The target is a DinB-like domain-containing protein from the Terrabacteria group.

Target sequence: MRVWLHRWEGDEQGWSAWSLDHLGFATWAPSRTEVLKRVPVKYGEYRLWLEQCGAGTSVEEAGAVEVVEEIIGDEVAFQDDLAPATAEEVSRCIHLLQCTRRGLLEAVAPLSDDVLDWDPPYRRFAPFAWWKSVRQVVEHVALTEVGYYLPSVGWRPAFHPQALREMAWQDQLRVSRQETLRFLEELSSSSDRARVRETDEVWSVRKVLRRLVWHERLHWKSIRRIVREYDRSHRA

The binder is an 80-residue minibinder with the starting sequence: MEKDKFTYEDILEADFIPFYSVEEYLEVLEDFAEQAKDPELKEEIAKLAEEIKKNPDMKQSIIIAQIIKINDKIEEEKKE

Here is the predicted structure of the unmutated complex.
């Protein structure tokens, strides 16, 4: 299995292992050695998720882990992120986003307001991480797509992303995802899929694709953990 | 259910820097303290627990790195 390593600096710390061969696959650990140990187990988890999505065309096992590229910084990009995204990668992204959205909605829809608005007793990993409650995590997912990921490659949303803050959580997810799908559907040419933007951060269309899938799946796990902690804390 | 306790396996589930609470970290360390045989290792566990309680700004990546090192020492004890 090919792996791209990113050592985070700044407020985000530790190591993430990505596979650009497996859209949205990533794991994290505080050290290089530990993140590489996690790859086979986390790939098994990712494959099971793909099968549940009807997307199980992946390789069965990770095999030997090969580090292809290793970068250090904050929001940097792999050299392979800078290649144009293929039409197949865009289609794969759209399919997997249907799966992450289905999982997220299944996790959130049955929750009462008491659970949605519960303030869990854990620490933020960084000052910018304002989201804690399930309702706040959902809003963060929506705002990140249209307020951060899409603009990072020069996309201009059809509305001001902050307008999402005035919506119910169901509309936040629906309206933001409609914009994300419009962006993805407009990536029809190789030049559209080759966009790179370098400011104090480095973003490309390929990087946006992997971050979109990874981000919603990550927060789906976070929501399930918050609900588990609520049930534990409010057990009669 | 045994799944109602926060465990070392829950720390391994993270795909990015997690939002774990002081209580969650202390539950893992309490379980380690029960498993550890070496008095020096038990003291190391207790010192980390006190450091987490005293330092609300302690980086979670540092806490998790120390937890992993302690787990490695416990696993080494099992080989003996």
């Amino acid at each position: 299995m090919r792996v791209w390593l990113h050592r985070w600096e700044g407020d985000e710390q530790g190591w993430s292992a990505w596979s650009l061969d497996h859209l949205g696959f990533a794991t994290w650990a505080p050290s290089r050695t530990e993140v590489l140990k996690r790859v086979p187990v986390k790939y098994g988890e990712y494959r099971l998720w793909l099968e549940q999505c009807g997307a199980g065309t992946s390789v069965e096992e990770a095999g030997a882990v090969e580090v292809v590229e290793e970068i250090i910084g904050d929001e940097v990009a792999f050299q392979d992120d800078l290649a144009p995204a293929t039409a197949e990668e865009v289609s794969r992204c759209i399919h997997l986003l249907q799966c992450t959205r289905r999982g997220l909605l299944e996790a959130v829809a049955p929750l009462s307001d008491d659970v949605l608005d519960w303030d869990p007793p854990y620490r933020r990993f960084a000052p910018f991480a304002w989201w804690k409650s399930v309702r706040q995590v959902v809003e963060h997912v929506a705002l990140t797509e249209v307020g951060y990921y899409l603009p990072s490659v020069g996309w201009r949303p059809a509305f001001h992303p902050q307008a999402l803050r005035e919506m119910a959580w169901q509309d936040q997810l629906r309206v933001s995802r409609q914009e994300t799908l419009r962006f993805l559907e407009e990536l029809s040419s190789s030049s559209d899929r080759a966009r790179v933007r370098e400011t104090d951060e480095v973003w490309s269309v390929r990087k946006v694709l992997r971050r979109l899938v990874w981000h919603e799946r990550l927060h789906w796990k976070s929501i399930r953990r918050i609900v588990r902690e609520y049930d534990r804390s409010h057990r009669a | 259910m045994e799944k109602d306790k926060f465990t070392y396996e829950d720390i391994l589930e993270a795909d990015f820097i997690p939002f774990y609470s002081v209580e969650e970290y202390l539950e893992v360390l309490e379980d380690f303290a029960e498993q550890a045989k070496d008095p020096e290792l038990k003291e190391e566990i207790a010192k980390l627990a006190e450091e987490i309680k005293k330092n609300p700004d302690m980086k979670q990546s540092i806490i998790i790195a120390q937890i992993i090192k302690i787990n490695d020492k416990i696993e080494e004890e099992k080989k003996e």

The site on the target includes strand residues W8 and A26 to A29, loops around E12 and from P121 to K132, and helical stretches from E34 to E45 and W214 to R232. All structures and effects described here are computed, and none has been confirmed by experiment.

The first mutant, I63V+I68L, is predicted to destabilize binding relative to the starting design. Both edits lie in binder helix 4. V63 only grazes target R123, as isoleucine does, and L68 still rests on target P30 and E34. Binder I17 loses contact with target Q13, but these small differences do not clearly explain the result. The starting design remains the current lead.

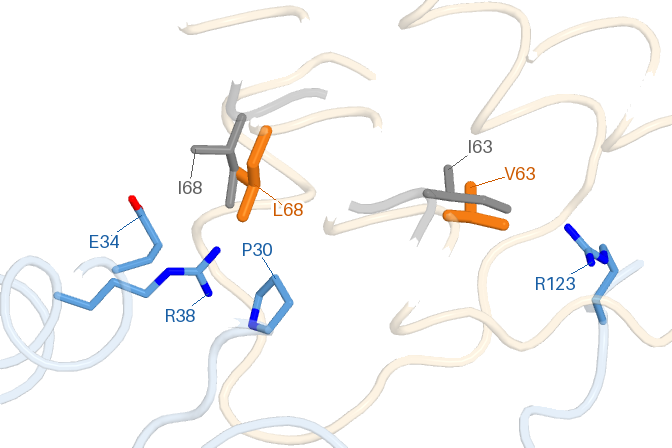
I63V+I68L near target P30, E34, R38 and R123, with old side chains in gray, new ones in orange and target residues in blue. Only one of the repeated predictions is pictured each time, with dashes for its possible hydrogen bonds; the description keeps to bonds found in a majority of the models.

D15Y+S61T renders the binder far less sticky toward the target in the prediction. Binder loop residue D15 hydrogen-bonds to target T27 and forms salt bridges with target K42 and K221, whereas Y15 merely lies against target W28. In helix 4, T61 keeps the W28 contact and adds target Q13, while binder I17 loses target E12, Q13 and W28. Removing an acid from between lysines is a plausible cause, although the edits are not separated. Neither is kept.

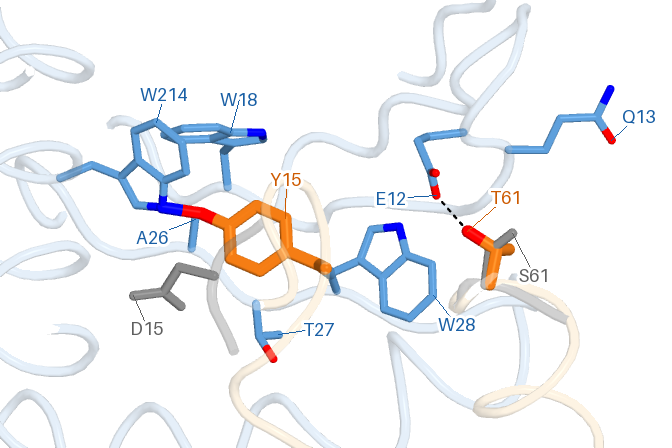
D15Y+S61T near target Q13, A26, T27 and W28, with the old binder laid onto the new pose.

If A14K+F19L+E24L is made, the binder is expected to bind about equally well. In the binder loop, K14 reaches target L218 and hydrogen-bonds to S222, where alanine makes only marginal contact. L19 retains target Y122 and F125 but loses W131 and a backbone hydrogen bond to R225. In helix 2, L24 gives up both a salt bridge with target R225 and an unfavorable approach to E229. Gains and losses may cancel, and the current lead stands.

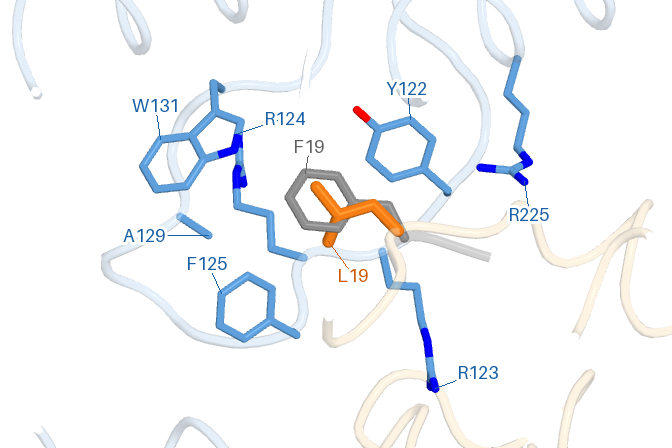
F19L among target Y122, F125, A129, W131 and R225.

With I17S, the predicted effect is impaired binding. Binder loop residue I17 lies against target E12, Q13, W28 and F125, and serine keeps only F125. Neighboring binder F16 exchanges target E12 for S16, W18 and A26. A small polar side chain probably leaves this partly aromatic surface poorly covered. The edit is dropped.

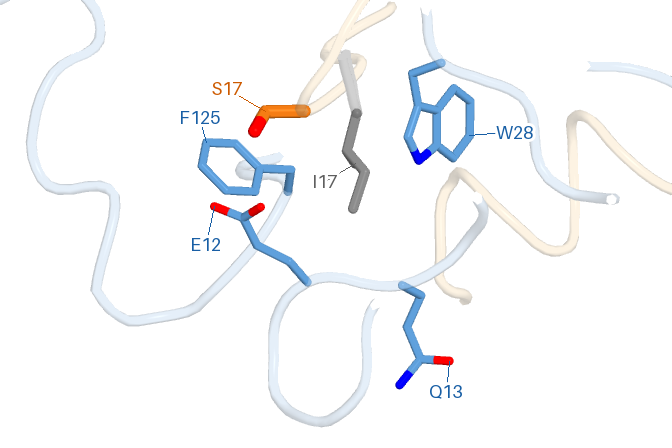
I17S beside target E12, Q13, W28 and F125.

The A14L+F19Y mutant is modelled to bind about as well as the current lead. L14 adds packing against target L218 and K221, while Y19, like L19, holds target Y122 and F125 but loses W131 and the hydrogen bond to R225. Extra burial at binder position 14 may again offset a poorer fit at 19. Neither edit is carried forward.

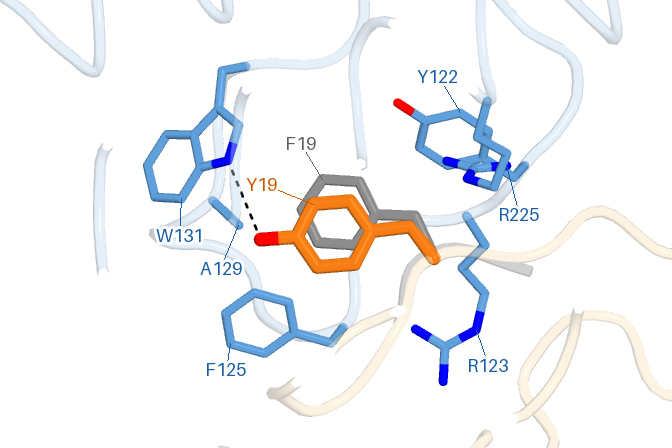
F19Y among target Y122, F125, A129, W131 and R225.

The predicted affinity conferred by D10E exceeds that of the current lead. In binder helix 1, aspartate pairs with target R228, and glutamate pairs with both R228 and R232. The extra methylene presumably lets the carboxylate span arginines one helical turn apart. Binder D15 also gains a backbone hydrogen bond with target W28, and binder K59 a salt bridge with target D11. This mutant becomes the current lead.

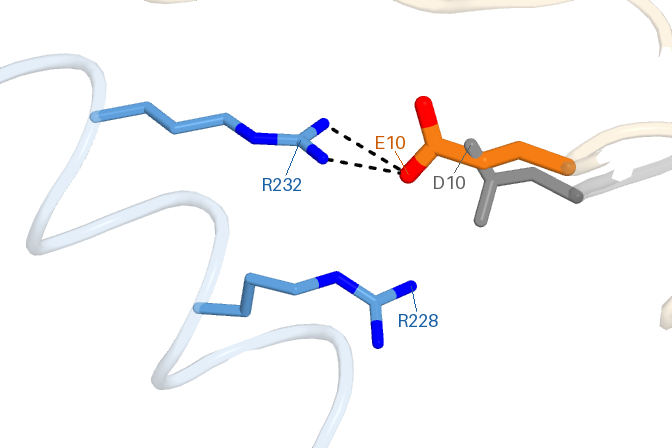
D10E with target R228 and R232.

I17L+I62M+A65H is computed to be roughly neutral for binding. L17 keeps target E12 and F125 but loses W28. In helix 4, I62 only brushes target Q13 and M62 has no consistent partner, while H65 sits on target P30 as alanine does. Compared with serine, leucine may preserve enough nonpolar bulk at binder position 17 even without W28. The current lead is unchanged.

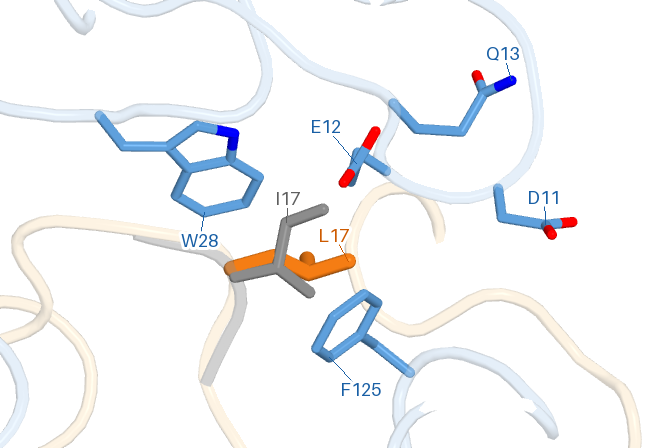
I17L beside target E12, Q13, W28 and F125.

I17Y+F19I+I68L makes the binder much less sticky in the model. Y17 keeps target E12 and F125 and loses W28, and L68 stays on target P30 and E34. I19 retains target Y122 and the backbone bond to R225 but loses F125, A129 and W131. Binder D15, F16 and K59 also shed contacts. The short, branched isoleucine may fill the aromatic pocket poorly, but no single edit can be blamed, and all are discarded.

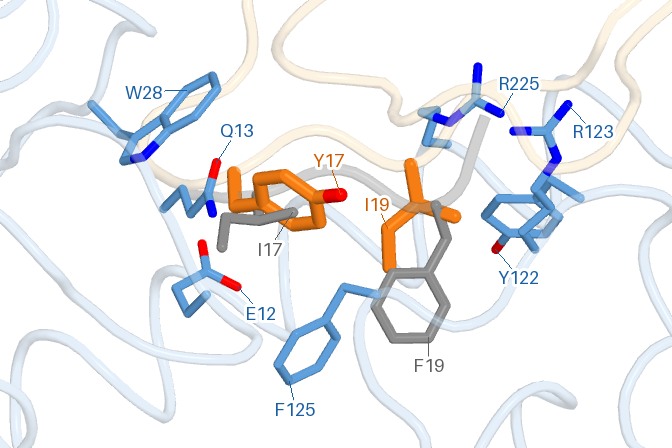
I17Y+F19I near target E12, W28, Y122, F125 and R225.

If E10V+Q60M+S61L is made, the binder is predicted to bind far worse. The complex cannot be modelled reliably, so the new contacts are unknown. In the current lead, E10 bridges target R228 and R232, while in helix 4, Q60 hydrogen-bonds to the backbone of target R123 and S61 to target Q13. The nonpolar replacements cannot make these side-chain bonds, which may account for the result. None is kept.

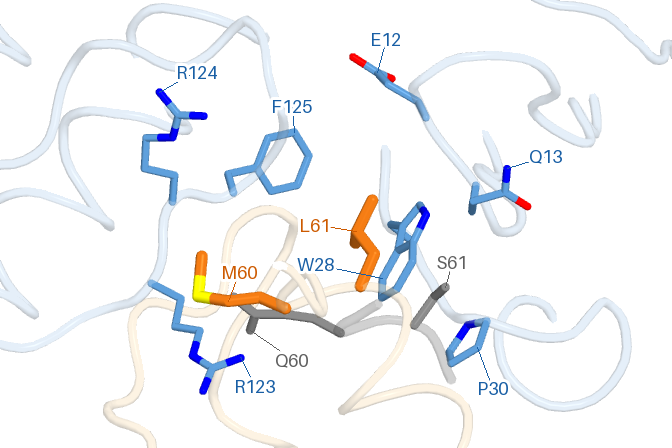
Q60M+S61L near target Q13, W28, R123 and F125.

With D4E, the prediction is for essentially no change in binding. This loop residue near the binder's N terminus switches its salt bridge from target R235 to R232, and binder D15, F16 and K59 each give up a contact. Trading one arginine for another appears to bring no net benefit, and the current lead stays.

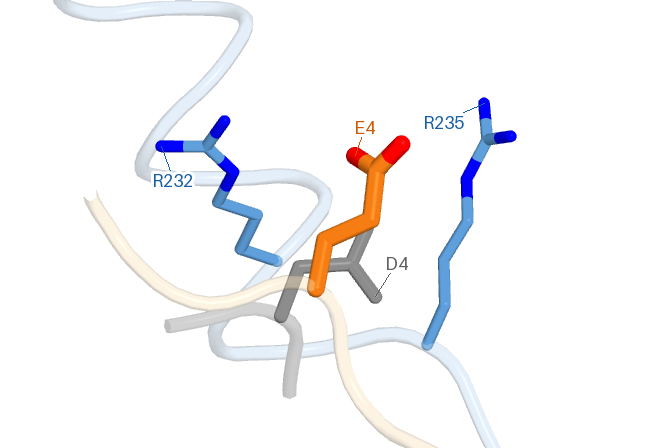
D4E with target R232 and R235.

The E24M+I52V mutant is expected to bind the target better. M24 loses the salt bridge with target R225 but also ends the repulsion from target E229, which it now just brushes. In helix 3, V52 makes a backbone hydrogen bond to target R123, a residue that I52 scarcely reaches. Binder D15 and F19 lose backbone bonds to target W28 and R225, respectively. Since E24L also removes the charge in a mutant that shows no gain, charge relief may not be the whole explanation. Both edits enter the current lead.

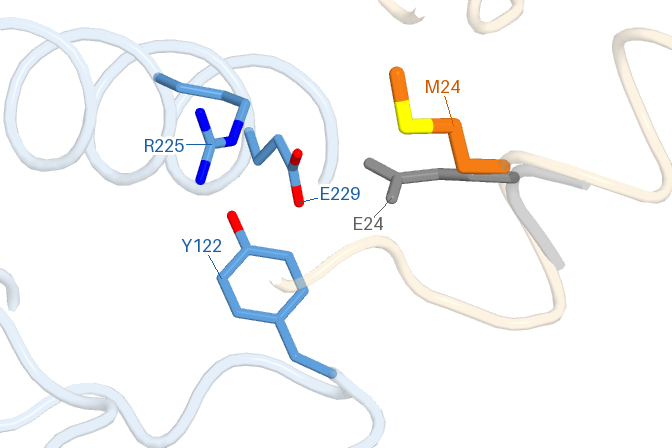
E24M near target Y122, R225 and E229.

The computed affinity of F16E+N55D trails that of the current lead by a wide margin. Binder loop residue F16 nestles against target W8, W214 and L218, and glutamate keeps only L218. D55, in another binder loop, preserves the backbone hydrogen bond to target R123. Replacing a ring with a charge in a hydrophobic pocket is the likelier cause, though it is not tested alone. Both edits are dropped.

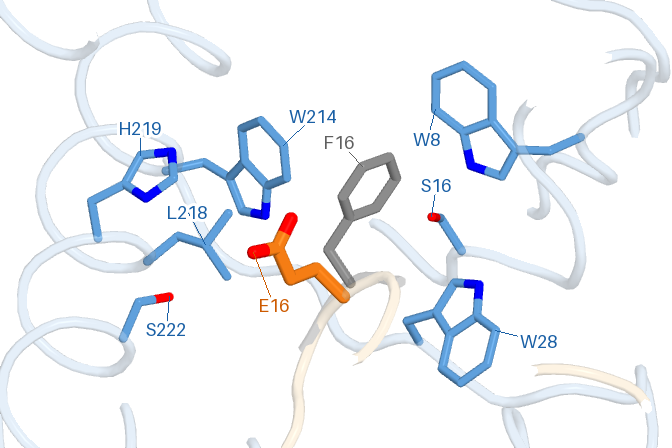
F16E among target W8, W28, W214 and L218.

F6K+A14K+F19Y is predicted to be strongly destabilizing for binding, and it yields no trustworthy arrangement of the complex. In the current lead, binder loop residue F6 lies on target E229 and R232, A14 makes little contact, and F19 sits among target Y122, F125, A129 and W131. A14K and F19Y each appear in earlier neutral mutants, so suspicion falls on F6K, or on the combined positive charge near the target's arginines. The current lead is retained.

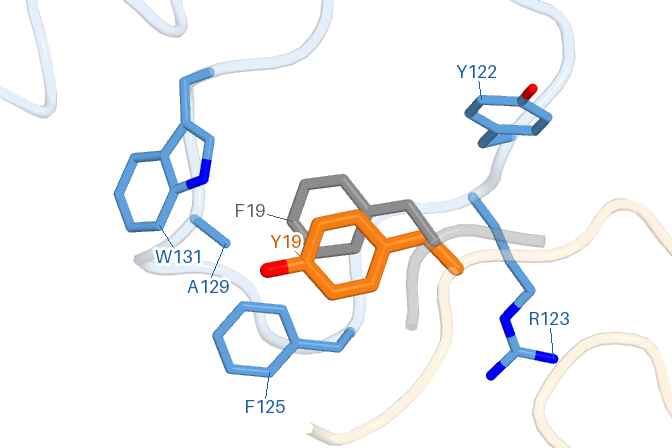
F19Y near target Y122, F125, A129 and W131.

A14D+P18G+I68Y renders the binder stickier in the prediction. D14 forms a salt bridge with target R225, which alanine cannot do. In the same loop, G18 gives up proline's packing on target W28 and only grazes F125. Y68 adds target A29 to P30 and E34. Binder D4 and K5 gain bonds to target R232, while binder D15 loses target T27. The added acid and the broader ring may both help, but their shares are unresolved. All three edits join the current lead.

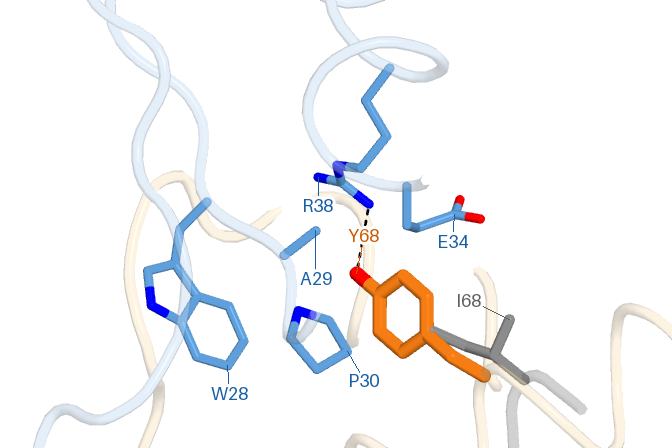
I68Y near target W28, A29, P30, E34 and R38.

If Y20W is made, the binder is expected to bind much worse. This binder loop residue keeps its backbone hydrogen bond with target R123, but tryptophan loses tyrosine's packing against target R225. The contacts of binder D4, K5 and F6 with target R232 also rearrange. The larger indole probably cannot lie along R225 as the phenol ring does. The edit is not kept.

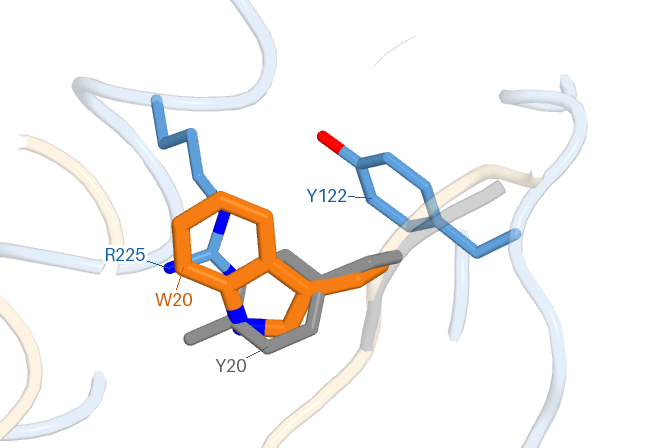
Y20W with target Y122 and R225.

The best design overall carries D10E+A14D+P18G+E24M+I52V+I68Y. It is predicted to bind far better than the starting design, and its interface is modelled with confidence.

Final sequence: MEKDKFTYEEILEDDFIGFYSVEMYLEVLEDFAEQAKDPELKEEIAKLAEEVKKNPDMKQSIIIAQIYKINDKIEEEKKE

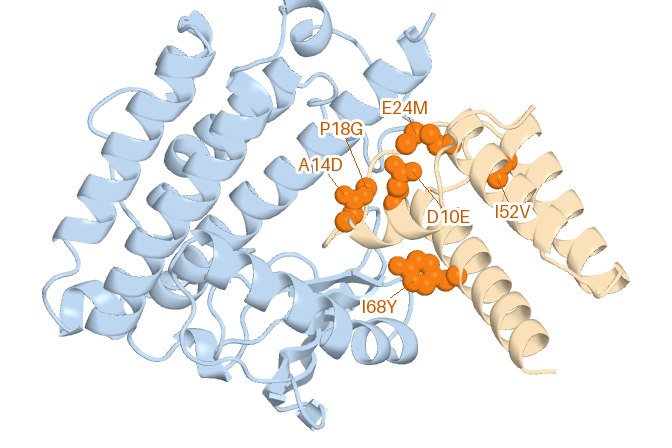
The whole final complex, with the target in pale blue, the binder in pale orange and side chains that differ from the start as orange spheres.

The predictions favor a binder that offers this target a hydrophobic loop flanked by acids. Binder F16 fills the pocket of target W8, W214 and L218, and position 17 appears to need a sizable aliphatic side chain against target E12 and F125. F19 covers target Y122, F125 and W131, although leucine and tyrosine are tolerated in some combinations. Tyrosine is preferred to tryptophan at binder position 20, against target R225.

Among the acids, glutamate at binder position 10 is favored for reaching target R228 and R232, while D14 pairs with target R225 and D15 with target K42, R217 and K221. Binder backbone hydrogen bonds to target R123 complete the interface, along with M24 near target E229 and Y68 over target A29, P30 and E34. The support for D14, M24 and Y68 comes only from combined edits.

The predictions argue against serine at binder position 17 and tryptophan at 20. Less directly, they disfavor a charge at 16, loss of the acid at 10 or 15, isoleucine at 19, lysine at 6, and nonpolar replacements for Q60 and S61.